The target is a bacterial carotenoid biosynthesis protein.

Target sequence: MISLALPMSLFWRRVATYLRVLLTQVIYMTPVFWFMELAQNVAWRQVNGDWGWVFPESPYHWFSFGSLILWAGCVSLLWSLHFFWFYPRRVKVWTRLAIATVVTWAGEWFGGYVAANVFGHPLQVWPGSPLVYVHYSAIFFWLSNCIVYHLLTVNVVDLTPAYDAPPDEAPAAQTA

Starting binder: MSKEDAEFIRKVLDGEGSDNLEREMAALNVLDYNEARLAKAAASGEGDPDAVADARAEVKDLAEKVEKRYSDTFDRESSQ

Folding the sequences together gives this model.
């Protein structure tokens, strides 16, 4: 830990702040998303009679501890997307959710493809999908994940994004 | 710079609301985006050149002020 209170350049201060927030989110959100994944696959099985996705190299078949790494990556993607793209452009909540949902849905396919074809270790596959690494209907799970991300990042670790401040928070003296 | 952006930057500089590193760095990101947009306008010759130059000077002035505030907050929190 660097606790010497040394002067730092603006660049290094910004890097440190970004990493601190990112690490906090990964620690808190990765387990949340991993358990949501378990619940979503169980719900899929209850409705459709078979697992929606499987983990071929997992001894458990329908879940894997290996997907924790993918969830840490997903949190990193969501944080970076919000902080570097959405907030400076003041993108409205519903648009943020729509774009984040599509991006993370596509990210599921990309992560599955890379694991199987670059590293030679299939992680997650959808037996009922012609896309193999994602199902078209998974977009609804990703919407729910992005809604949970939004709600929890506003409320859990004092990571409330300033970009959603209501217009009526402006002091009367400044808005006159 | 949009009306909403200007109000957000004003709030940060006046110390209104919660002072935290994420909020202050978000203000820096807003100013970075505005400078990038105005720099593109200047390079393309789009719009009134004097108005674009004045806007860039304003964004630069605000960025220096927010940078100072952010750096002070960072140093205060790092000293524990």
């Amino acid at each position: 830990m660097i606790s010497l209170a040394l002067p730092m350049s603006l660049f290094w201060r910004r890097v440190a702040t970004y990493l601190r927030v990112l690490l906090t989110q990964v620690i808190y959100m990765t387990p949340v998303f991993w358990f949501m994944e378990l619940a979503q696959n169980v719900a899929w099985r209850q409705v459709n009679g078979d697992w929606g996705w499987v983990f071929p190299e997992s001894p458990y078949h329908w879940f894997s501890f290996g997907s924790l790494i993918l969830w840490a990556g997903c949190v990193s993607l969501l944080w970076s997307l919000h902080f570097f793209w959405f907030y400076p452009r003041r993108v409205k909540v519903w648009t943020r959710l729509a774009i984040a949902t599509v991006v993370t849905w596509a990210g599921e396919w990309f992560g599955g493809y890379v694991a199987a074809n670059v590293f030679g270790h299939p992680l997650q596959v959808w037996p009922g999908s012609p896309l193999v690494y994602v199902h078209y209907s998974a977009i609804f799970f990703w919407l729910s994940n992005c809604i949970v991300y939004h709600l929890l990042t506003v409320n859990v670790v004092d990571l409330t994004p300033a970009y959603d401040a209501p217009p009526d928070e402006a002091p009367a003296a400044q808005t006159a | 710079m949009s009306k909403e952006d200007a109000e957000f930057i004003r709030k940060v500089l006046d110390g209104e609301g919660s002072d935290n590193l994420e909020r202050e760095m978000a203000a820096l990101n807003v100013l970075d985006y505005n400078e990038a947009r105005l720099a593109k306008a200047a390079a393309s010759g789009e719009g009134d050149p004097d108005a674009v130059a004045d806007a860039r000077a304003e964004v630069k002035d605000l960025a220096e002020k927010v940078e100072k505030r952010y750096s002070d907050t960072f140093d205060r929190e790092s000293s524990q």

All structures and effects described here come from computational prediction of the interface, and none was measured.

The first trial made two binder changes, D14L and N29Y. D14, in helix 1, had no steady target contact, while N29, in helix 2, hydrogen-bonded to target R14 and the backbone of target F83. Predicted affinity was far lower, and the binder could not be placed with confidence. Tyrosine may have been too bulky to replace asparagine's hydrogen bonds, although the two changes were not separated.

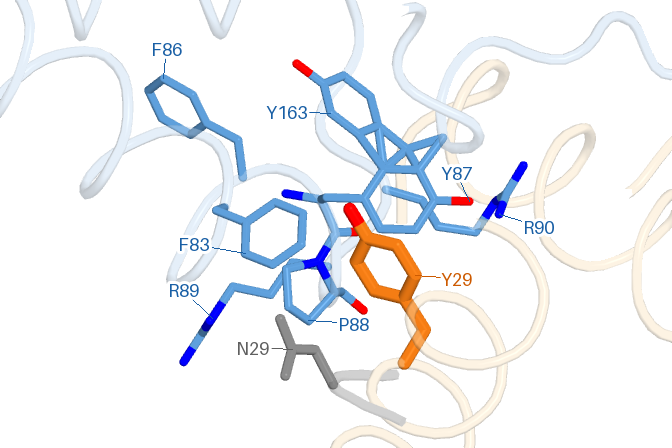
N29Y laid onto the parent's pose, with the old side chain gray, the new one orange, and target residues including F83, P88 and R89 blue. The close-ups each come from a single predicted structure, whose polar contacts are dashed; the text counts only contacts that most of the models share.

Trial 2, again from the starting sequence, made F74K in helix 3, where the phenylalanine lay against target M8, R13 and A16. The result was a large predicted loss, with no reliable binding arrangement. Lysine probably gave up nonpolar packing while bringing a positive charge close to target R13.

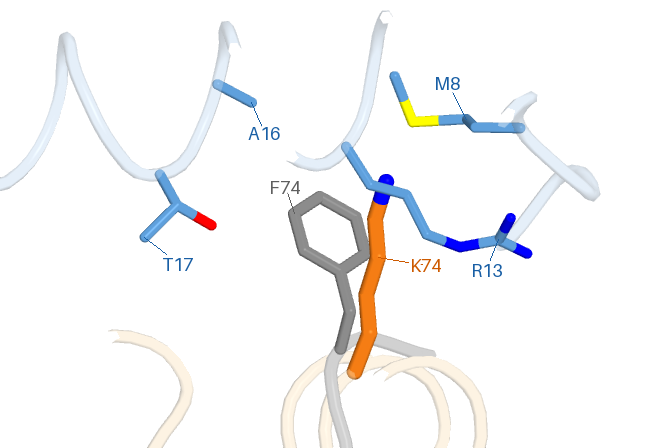
F74K overlaid on the parent's pose beside target M8, R13, A16 and T17.

Trial 3 paired M25Q with Y70L. M25, in helix 2, touched target R14, T17, Y18 and F83. Y70, in helix 3, rested against target L10, R13 and R14, hydrogen-bonding to T17 and the backbone of both arginines. The pair was predicted to weaken binding greatly. No dependable pose emerged, so the cause was uncertain, but leucine may have filled the ring's space poorly.

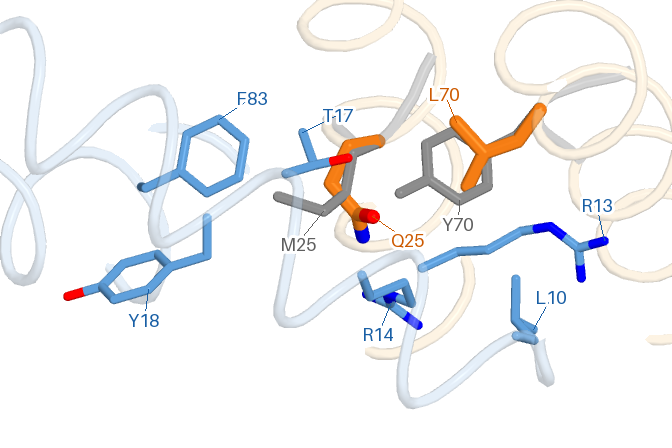
M25Q and Y70L overlaid on the parent's pose, with target L10, R13, R14, T17, Y18 and F83.

Trial 4 changed the same tyrosine with Y70F and added S18D, at a loop position without steady target contact. Predicted affinity was higher, and this became the parent sequence. F70 packed against target L10, R13, R14 and T17, while D18 stayed out of the interface. The ring apparently sufficed without tyrosine's hydrogen bonds, though the gain could not be assigned to either change alone.

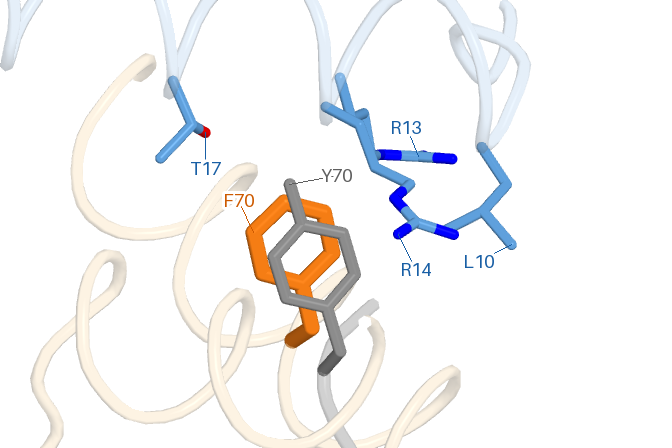
Y70F among target L10, R13, R14 and T17.

In trial 5, R37V replaced a helix 2 arginine that had no consistent partner on the target. Predicted affinity was about the same, so the change was not kept. Valine found no partner either, which likely explained the indifference, although binder N29 picked up packing against target F83.

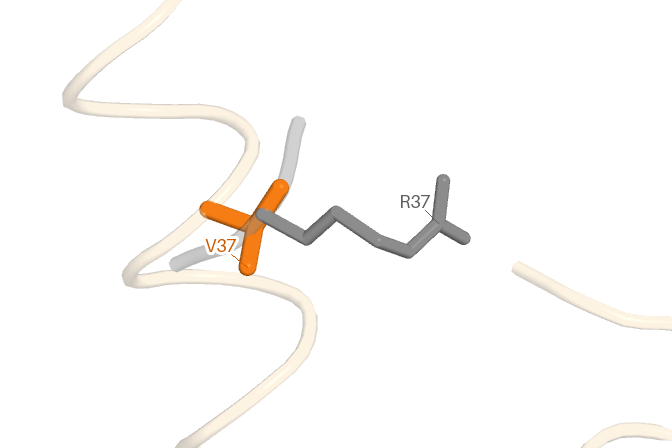
R37V, with no target residue near enough to be drawn.

Trial 6 combined Y33E in helix 2 with E77F in helix 3. Y33 lay against target P88 and R89, and E77 formed a salt bridge with target R20. A large predicted loss followed. E33 touched only P88, and F77 packed against R20 with no charge to pair with it. Reduced packing, the missing salt bridge or both could have been responsible.

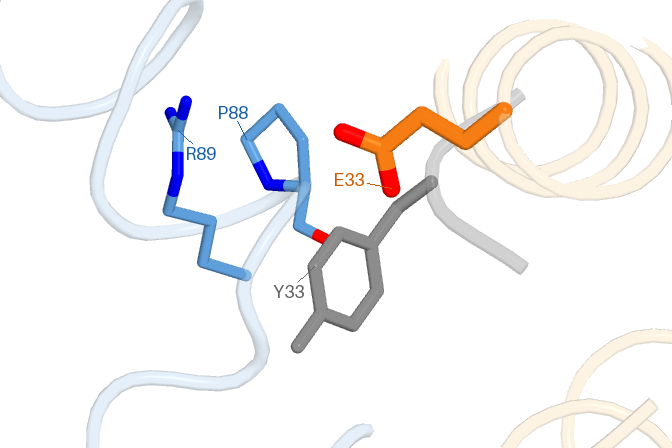
Y33E next to target P88 and R89.

Trial 7 made L28V, shortening a helix 2 side chain that leaned on target R14. This was predicted to weaken binding. Valine still reached R14, so the contacts offered no clear explanation, though its branching near the backbone generally suits helices less well.

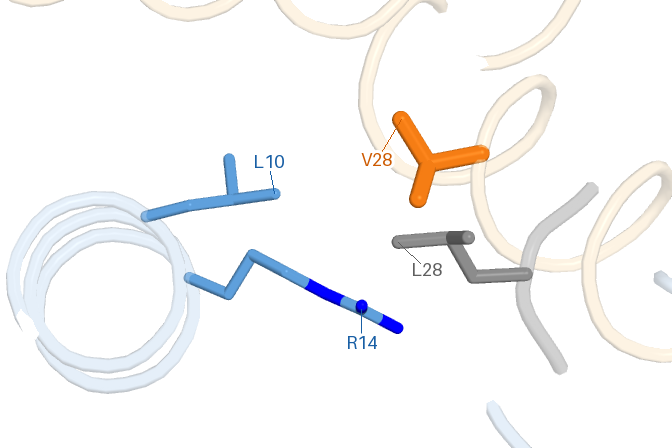
L28V with target L10 and R14.

Trial 8 introduced G15S, in a loop with no steady target contact, and D75L, at a helix 3 aspartate salt-bridged to target R13. Predicted affinity fell sharply. S15 remained off the interface, L75 only grazed R13, and binder S71 switched from packing against that arginine to hydrogen-bonding with it. Losing the charge pair seemed the likelier cause.

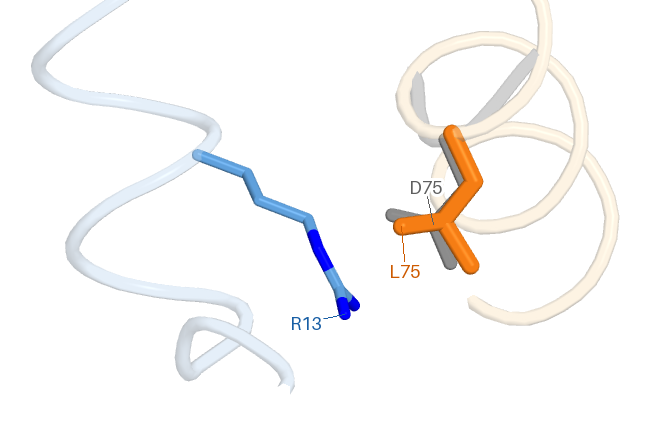
D75L near target R13, with the old binder laid onto the new pose.

Trial 9 joined S2T to N29F. The loop residue S2 just brushed target R90, and N29 held its hydrogen bonds to target R14 and F83. The predicted loss was large. F29 packed against target F83 and P88 without those bonds, T2 had no steady contact, and the pose shifted, separating binder E4 from target R90. Together with N29Y, this suggested that a ring was a poor substitute for the small amide, though neither was tested alone.

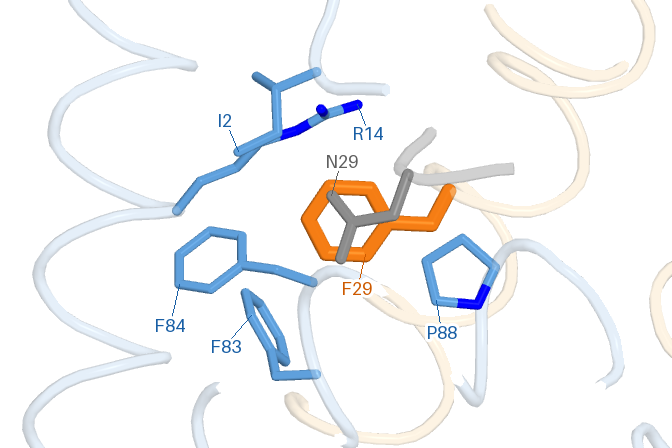
N29F with target residues including R14, F83 and P88.

Trial 10 returned to the leucine beside target R14 with L28W. Predicted affinity was much lower. Tryptophan touched target L4 and L6 as well as R14, but the binder moved, and its S71 again traded packing for a hydrogen bond to target R13. With valine also worse, the position appeared to favor leucine's size and shape.

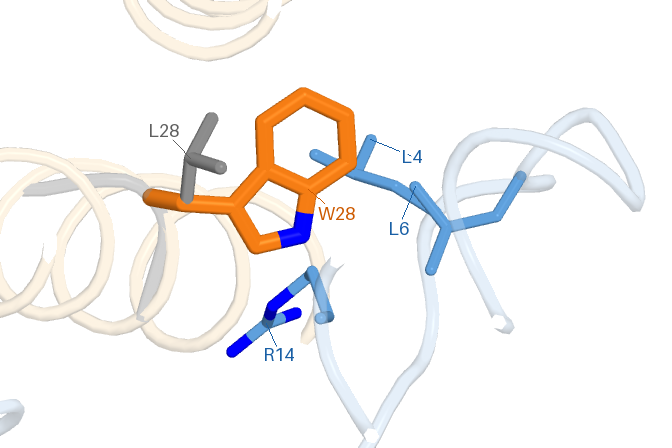
L28W beside target L4, L6 and R14, with the old binder laid onto the new pose.

In trial 11, E22V replaced a helix 2 glutamate lying against target V21, V157 and L159. It gave a predicted gain and joined S18D and Y70F in the parent sequence. Valine contacted only target V21, so the benefit plausibly came from taking a charge off a hydrophobic patch.

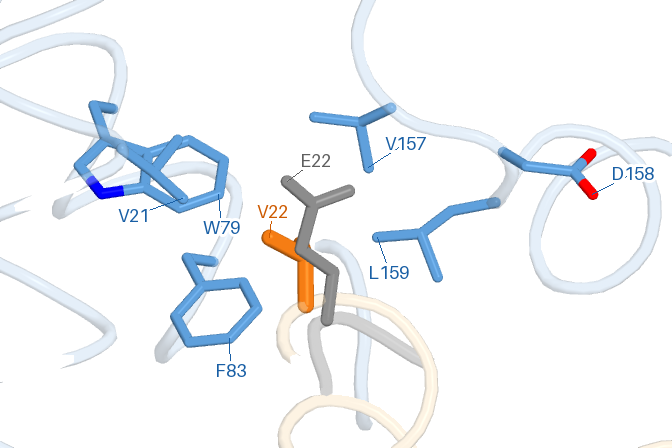
E22V with target residues including V21, V157 and L159.

Trial 12 made two helix 3 changes, E67S and D75W. E67 had packed against target L10, and D75 had paired with target R13. Predicted affinity was lower. S67 scarcely reached L10, W75 had no stable contact, and binder S71 hydrogen-bonded to R13. That bond may have been inadequate compensation for the salt bridge.

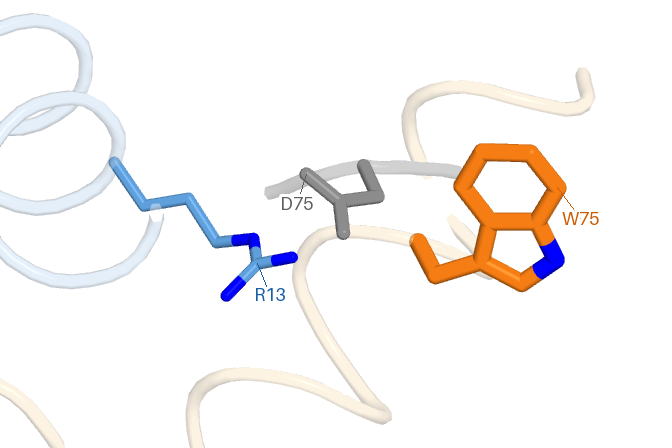
D75W and target R13.

Trial 13 combined V22I, at the valine touching target V21, with D75H, at the aspartate paired with target R13. These were predicted to weaken binding substantially. In a shifted pose, I22 reached target V21, W79, F83 and V157, while H75 made no steady contact. The broken salt bridge was again a suspect, although the larger isoleucine might also have displaced the binder.

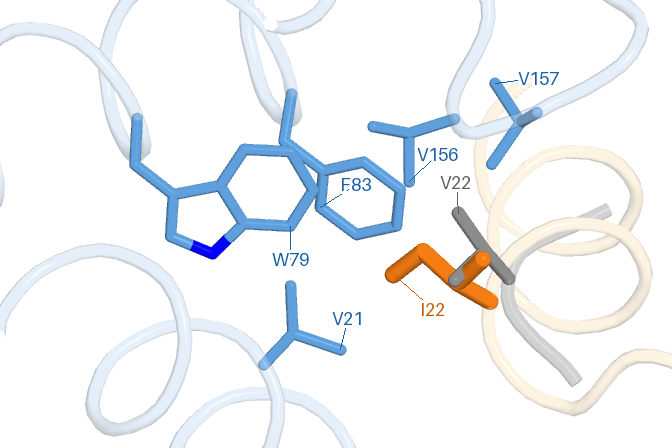
V22I among target V21, W79, F83, V156 and V157.

Trial 14 paired Y33F with F70G. Y33 contacted target P88 and R89, while F70 sat among target L10, R13, R14 and T17. There was a large predicted loss, and the complex could not be modelled confidently. Glycine was the more probable cause, since it removed the whole side chain and tends to destabilize helices.

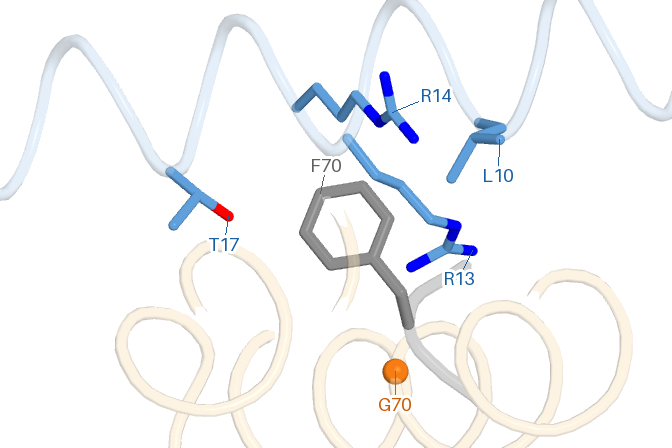
F70G with target L10, R13, R14 and T17.

Trial 15 made S71N in helix 3, where serine rested against target R13. Predicted affinity was essentially unchanged, and the parent sequence stayed. Asparagine kept the packing and added hydrogen bonds to R13, including through the backbone, while binder F8 gained contact with target Y163. The new bonds may merely have replaced bonds to water.

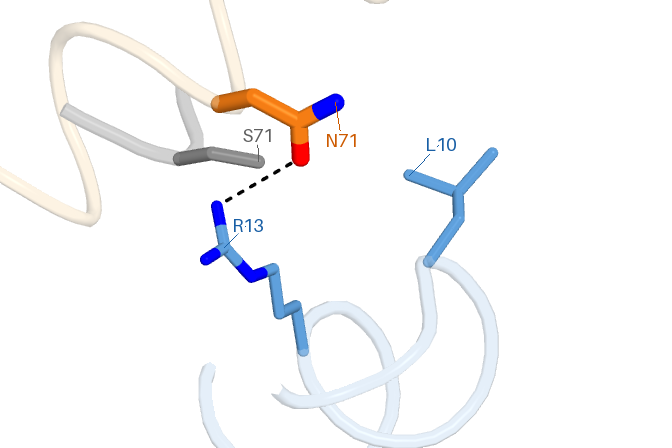
S71N beside target L10 and R13.

Trial 16 brought together M25S and E67S. The methionine packed against target R14, T17, Y18 and F83, and the glutamate against target L10. The pair was predicted to strengthen binding and was kept. S25 only skimmed R14, T17 and F83, while S67 still touched L10. The contacts did not explain the gain, though smaller side chains may have let the helices settle more comfortably.

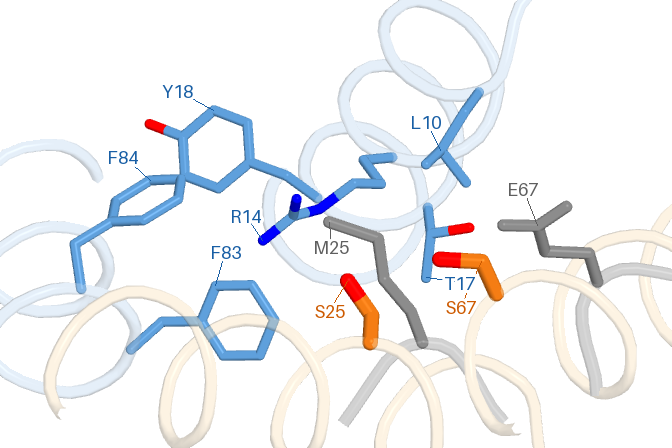
M25S and E67S with target L10, R14, T17, Y18, F83 and F84.

The best design came from trial 16 and carried S18D, E22V, M25S, E67S and Y70F. Its predicted affinity was far higher than the starting binder's, and its interface was modelled with confidence.

Final binder: MSKEDAEFIRKVLDGEGDDNLVRESAALNVLDYNEARLAKAAASGEGDPDAVADARAEVKDLAEKVSKRFSDTFDRESSQ

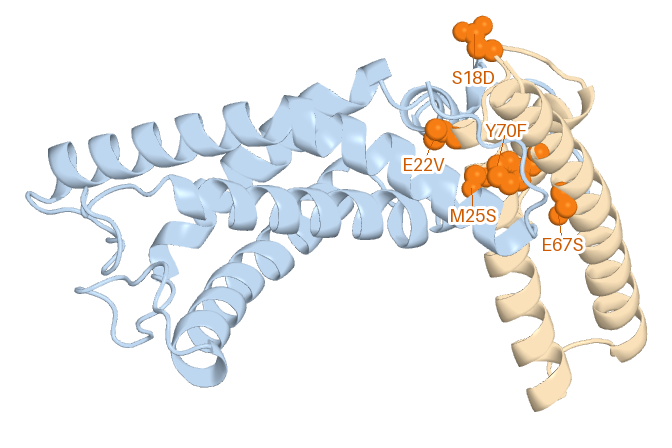
The final complex, with the target pale blue, the binder pale orange and side chains that differ from the start as orange spheres.

Overall, the predictions favored aromatic packing flanked by acidic partners for the target's arginines. On binder helix 3, that meant F70 against target L10, R13, R14 and T17, and F74 against target M8, R13 and A16. Binder D75 and E77 paired with target R13 and R20, and every variant breaking either pair fared worse, though always alongside another change. Binder D5 and D32 formed untested salt bridges with target R90 and R14.

On binder helix 2, the favored residues were valine at 22 beside target V21, leucine at 28 against target R14, a hydrogen-bonding asparagine at 29, and probably tyrosine at 33 against target P88 and R89. Serines at binder positions 25 and 67 were favored as a pair. The predictions argued against losing the rings at 70 or 74, placing bulky aromatics at 28 or 29, or leaving glutamate at 22. Extra contacts alone were a poor guide to predicted affinity.